The binder covers a largely helical surface of DedD, a cell division protein from candidate phyla bacteria, along with the loops at its edges. The surface mixes hydrophobic side chains with serines, histidines and arginines, and the 78-residue minibinder lays its second and third helices across it. All structures and binding effects here are computed, and none is measured.

Target: MSTQEKWLNQGSIKDHGHLKPNEISQDQYFMDICRVVGEKGSCNRGRSGCVIVKEGQVIATGFVDAPAGSENCDMIGHQMRTIIKDTGEATQHCMRNCCAELNAIANASRQGVSLEGATLYTKMTPCYVRHCVHLIVSSGIKRVVCEKRFHDAELSEEIFQKAGVEISYLEEGIQEY

Starting binder: NEKERKERQEEIRIMLEALIPLLRSKLKEEKDKEIAEEAGYYLGAAEALLRIVKNVSLSPVQQEHAVEFINFHFEFAQ

This is the structural model for those sequences.
């Protein structure tokens, strides 16, 4: 074997020509599942999904389901809540995004599976900081992975950081509504 | 410290047992469909937290966040 051939094959790397080791991260894999779960949502405004993972396994899913009814869910609109900060600033938050996270946590709990140390996958930074973020921390979830960062994410991120909950984003930049 | 943690965990359990009937009543009696739907989601979350509190010892930080969750939803339910 020539010295050149030895170097080309060093490190146990074989030239497969057309295939590489699968480079999709575990986080991207579970986020893709989160997107599929969200497609079970009943309307275009409620296609948010949430996936909870522990020890490499999906232990729960949640999605927003439309209210019972035969009419177009688009006529209901978003469940927006205006929050007035102590500074007087008004911000808008969609409650239906939080509903996917709440449903996933509730579903995991009904199955009797411990959430301690779990990773929660969701589309954006958990909105409505004071109720979704607090439940996530209280449940024992240690890591939150979002597809995109919500532009008004700073309070949620601070609360997670102080509580020892890691938060990370798969996409760079800030996604506006 | 452990005694205080256990006492606070018991307080959280009691607070959740008081909150859940209020959320259930709000869900059942509320005529605004969006508010009733919201109550349903909060009820599910509160029931989940009660199951957690009954089965898992919460750290002091987890207890603080449980109380914040509970107090906010008391305000919603009233």

Edits are always to the binder. Each design is compared with the working design, the best so far, which is initially the starting binder.

Design 1 is E37->Q + R51->K + F76->Y, and computed binding goes down sharply. In helix 2, E37 forms a salt bridge with target R96 and R51 hydrogen-bonds to target S109, while F76 in helix 3 has no steady contact. Glutamine lacks the charge and lysine has less reach, so either could matter. The variant has no reliable pose in which to check.

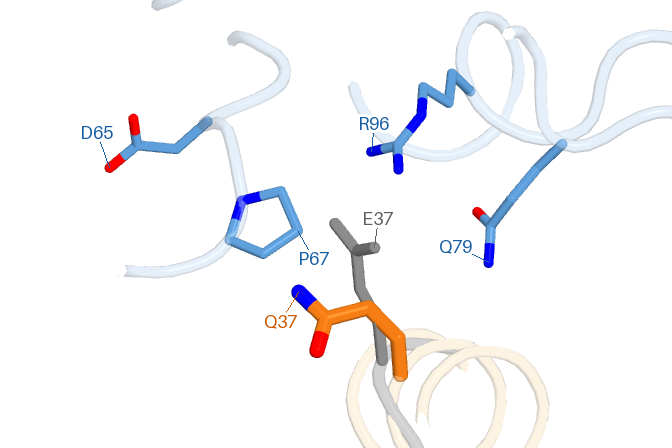
E37->Q overlaid on the earlier pose near target D65, P67, Q79 and R96, with the old side chain gray, the new one orange and target residues blue. Each close-up shows one of several predicted models, with close polar atoms joined by dashes; a bond that most other predictions lack is treated as absent in the text.

Design 2, I35->A + Y41->T, is predicted to bind more tightly. Both edits are in helix 2, where position 35 stays out of steady contact. Y41 hydrogen-bonds to the backbone of target D65 and rests on target C99 and N103. Threonine gives up that bond but keeps C99, touches L102 and hydrogen-bonds to N103. Elsewhere, binder E34 meets target P67, and binder A48 loses its backbone bond to target S109. A smaller residue may seat the helix better, though I35->A could also contribute. This becomes the working design.

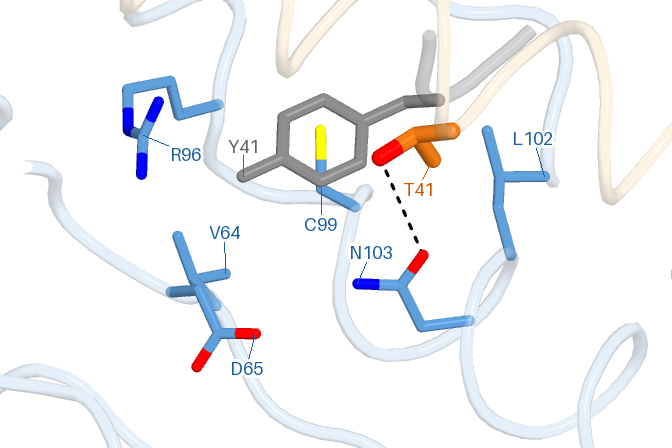
Y41->T among target D65, C99, L102 and N103.

For design 3, Q63->A + A66->L + H73->L in helix 3, computed binding falls steeply. Position 63 makes no steady contact either way. L66 keeps its backbone hydrogen bond to target S138 and adds packing there, while L73 loses histidine's faint contact with target R130 and H131. Binder E34 even gains a salt bridge to target R96, and binder A48 recovers its bond to target S109. The contacts do not explain the drop, and the edits are discarded.

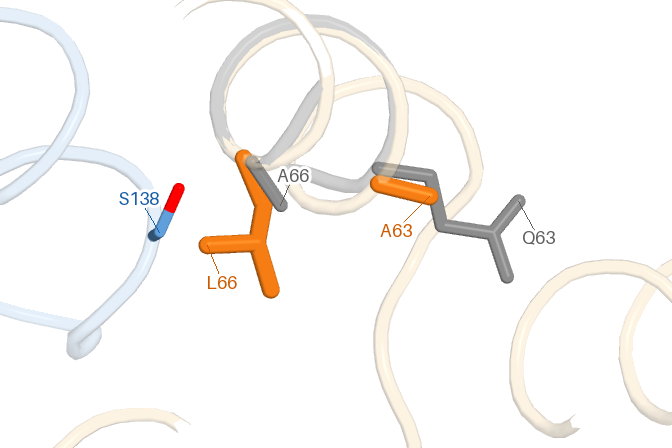
A66->L and Q63->A with target S138.

Design 4 pairs E37->D + L49->F and is predicted to be severely damaging. E37 now hydrogen-bonds to the backbone of target D65 as well as pairing with R96. Aspartate keeps the charge but may fall short. Further along helix 2, phenylalanine may be too bulky where L49 meets target L135. No dependable pose emerges, and design 2 stays.

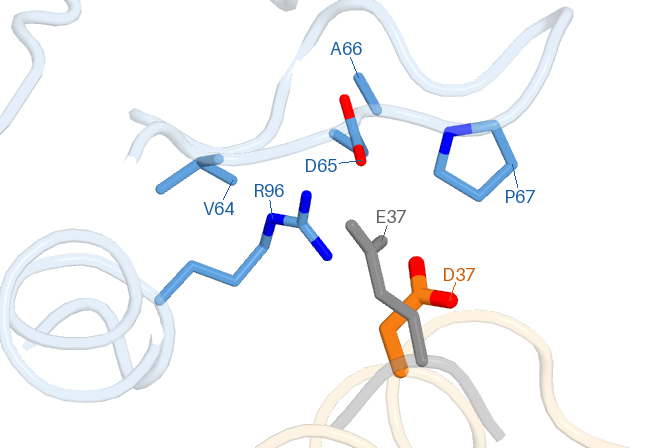
E37->D on the earlier pose, near target D65, P67 and R96.

With E34->L + Q62->T, design 5 is predicted to bind far more weakly. E34 lies against target P67, and Q62 in helix 3 touches target S138 and bonds to it through its own backbone. Leucine removes a charge near target R96, and threonine's branching suits a helix poorly. Either might explain why the complex can no longer be placed with confidence.

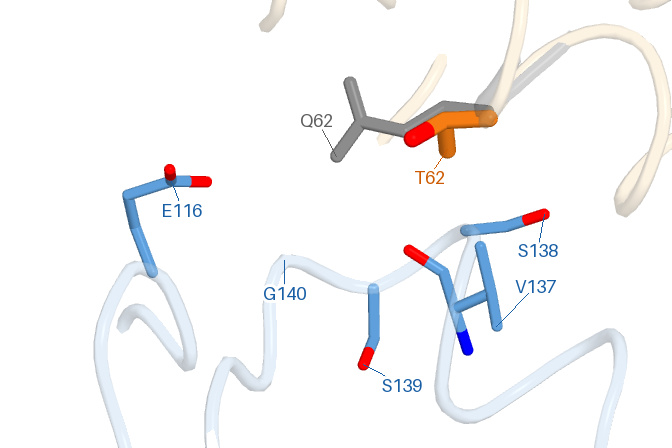
Q62->T on the earlier pose, beside target V137, S138 and S139.

In design 6, Y42->H + A48->K, computed binding goes down a long way. Y42 covers target L102, and histidine offers that leucine a smaller, more polar ring. A48 just brushes target I105, A106 and S109, where a long, charged lysine may find little room. The pose becomes uncertain, and neither edit is kept.

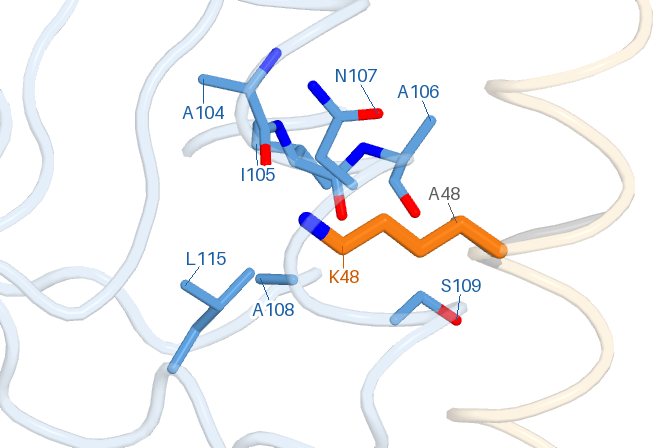
A48->K on the earlier pose, facing target I105, A106 and S109.

Design 7 combines E38->A + R51->T + F69->I and is predicted to be highly damaging. In the working design, E38 makes a salt bridge with target R81, R51 bonds to target S109, and F69 in helix 3 lies on target H131 and L135. The replacements remove a charge, a long hydrogen-bond donor and an aromatic ring. With no trustworthy pose, their costs cannot be separated.

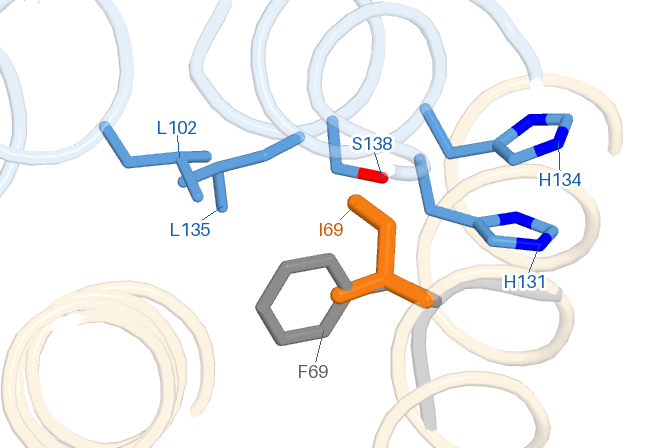
F69->I on the earlier pose, near target L102, H131, H134 and L135.

Design 8, E34->D + Y42->V + S57->I, is predicted to bind much more weakly. Aspartate shortens the side chain that touches target P67, and valine takes away the ring over target L102. S57, in the short strand between helices 2 and 3, has no steady contact to lose. Reduced packing is a plausible cause, but the variant does not settle into a clear pose. Design 2 remains the working design.

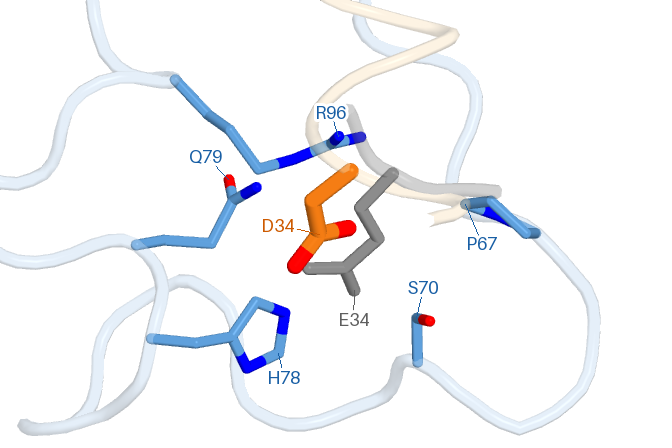
E34->D on the earlier pose, near target P67, Q79 and R96.

Design 9 makes H73->D + F76->Y near the end of helix 3, and computed binding goes up. H73 only grazes target R130 and H131, whereas D73 hydrogen-bonds to H131. An acid may also suit the neighborhood of that arginine. Y76, like F76, has no steady contact, so D73 is the likelier contributor, though it is not tested alone. Both edits carry forward.

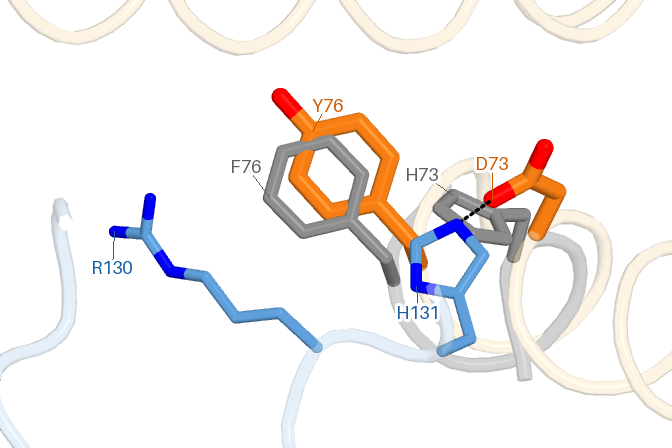
H73->D and F76->Y with target R130 and H131.

E38->K + R51->K + L58->M, design 10, is predicted to be very damaging. E38 now forms its salt bridge with target R130, so lysine would bring like charges together. Lysine at 51 may not reproduce arginine's hydrogen bond and packing with target S109. L58, in the strand, only skims target S138. The pose is unreliable, and design 9 stands.

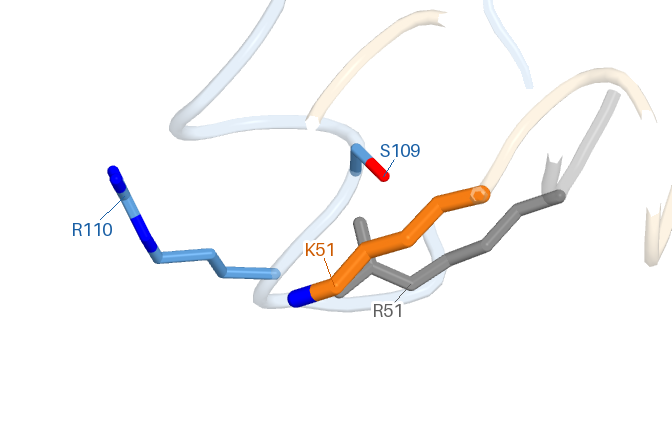
R51->K beside target S109 and R110.

Computed binding drops heavily for design 11, A48->L + A66->F. A48 sits against target I105, and the backbone of A66 bonds to target S138. No convincing pose is found with the larger residues. Together with designs 3 and 6, this suggests that the helices pass too close to the target here to take extra bulk. The alanines stay.

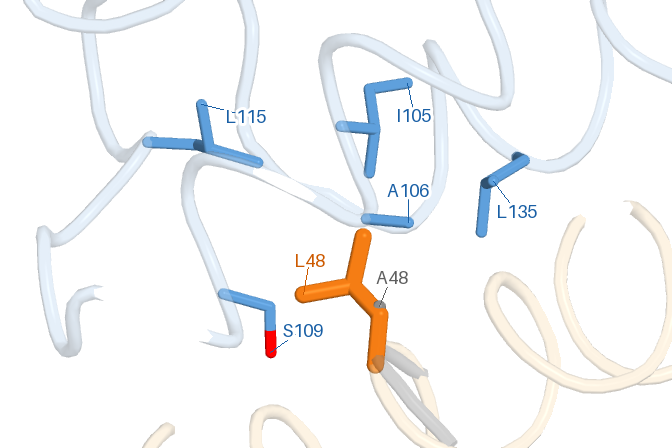
A48->L on the earlier pose, facing target I105, A106 and S109.

Design 12, T41->A + Y42->F + H65->A, is predicted to be advantageous. A41 loses the hydrogen bond to target N103 but still touches C99 and L102. F42 stays on target L102 and trades H131 for R130. In helix 3, A65 loses the bond to target H134 yet keeps contact with H134 and V137. Elsewhere, binder A45 reaches target L135, binder F72 reaches target R130, and binder Q62 bonds to the backbone of target V137. Trimming polar groups may allow a closer fit, although no single edit can be credited. This is the new working design.

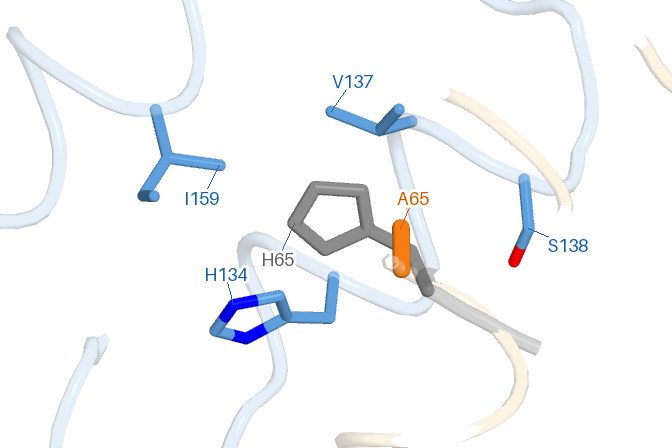
H65->A against target H134, V137 and S138.

Design 13, E38->V + A45->E + F72->L, is predicted to bind far more weakly. Valine cannot keep the salt bridge from E38 to target R130. A45 nestles against target L102 and L135, where glutamate would probably bury a charge. Leucine removes the ring that F72 lays on target R130 and H131. The placement becomes doubtful, and the edits are set aside.

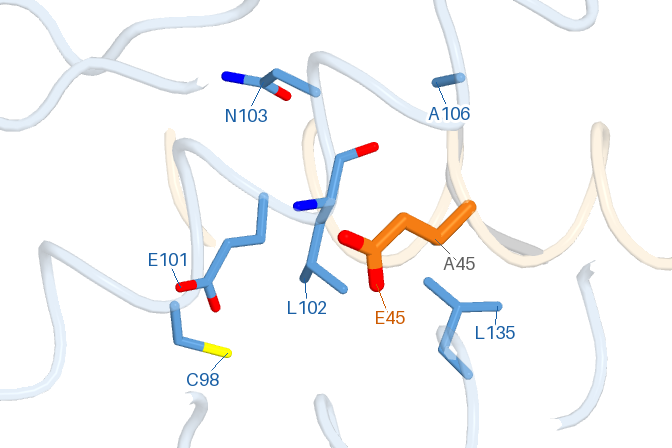
A45->E on the earlier pose, near target L102, A106 and L135.

With E68->K + F69->N in design 14, computed binding goes down sharply. E68 rests on target H134, and lysine would reverse its charge in the vicinity of target K162. F69 now spans target L102, H131 and L135, a largely hydrophobic patch that small, polar asparagine is unlikely to fill. No firm pose results, so design 12 stays.

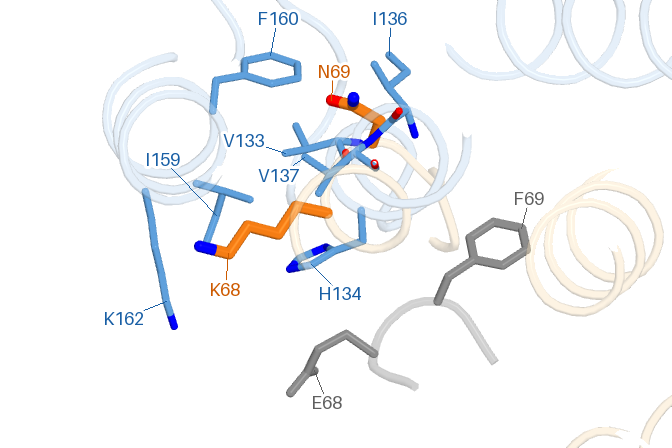
F69->N and E68->K on the earlier pose, near target H134, V137 and K162.

Design 15, A41->Y + Q62->M, is predicted to be strongly damaging. Tyrosine is the starting residue at 41, but it may no longer fit where A41 now meets target C99 and L102. Methionine lacks the amide with which Q62 can bond to the backbone of target V137. The pose is too uncertain to tell which matters, and neither edit is kept.

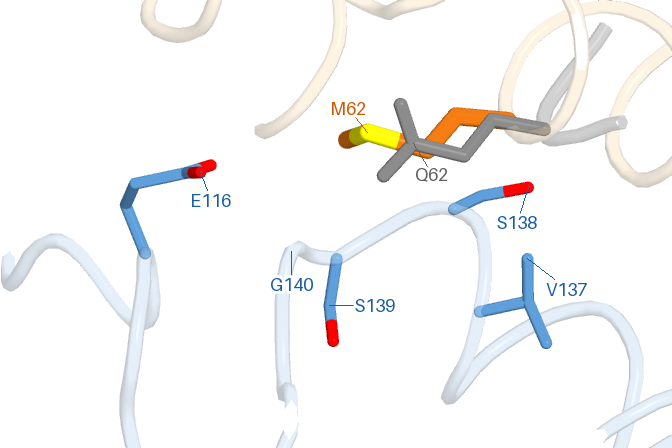
Q62->M on the earlier pose, beside target V137, S138 and S139.

The best overall is design 12, which has a confidently modelled interface and is predicted to bind far more tightly than the start. Its net edits are I35->A + Y41->A + Y42->F + H65->A + H73->D + F76->Y.

Final binder: NEKERKERQEEIRIMLEALIPLLRSKLKEEKDKEAAEEAGAFLGAAEALLRIVKNVSLSPVQQEAAVEFINFDFEYAQ

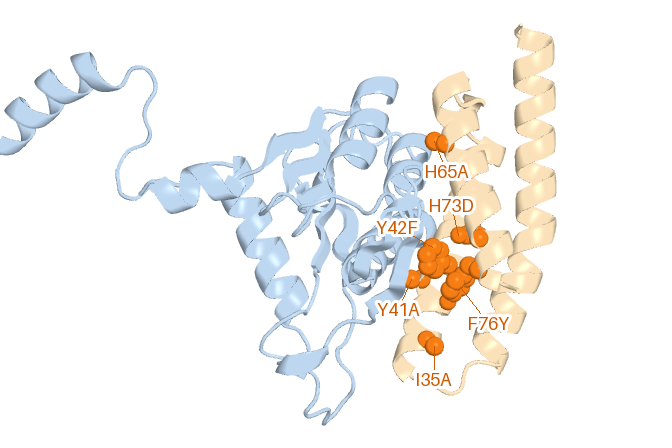
The final complex, with the target pale blue, the binder pale orange and side chains that differ from the start as orange spheres.

On this target, the predictions favor a close hydrophobic fit over L102, I105, L135 and V137. The binder supplies it with small residues at 41, 45, 48 and 65, a leucine at 49, and aromatic rings at 42, 69 and 72, which cover target L102, R130, H131 and L135. Binder 66 is also best left small.

Around that center, the predictions favor long polar side chains. Binder E37, E38 and E64 pair with target R96, R130 and K162 respectively, while binder R51 bonds to target S109 and binder Q62 to the backbone of target V137. Aspartate at 73 accompanies a predicted gain, though its bond to target H131 is not a steady feature of the final model.

The changes to avoid are bulk or charge at the small positions, loss of the aromatic rings, and shortening, neutralizing or reversing the acids that face the target's arginines. Since every design combines edits, these preferences are inferred from patterns across designs and remain uncertain for any single position.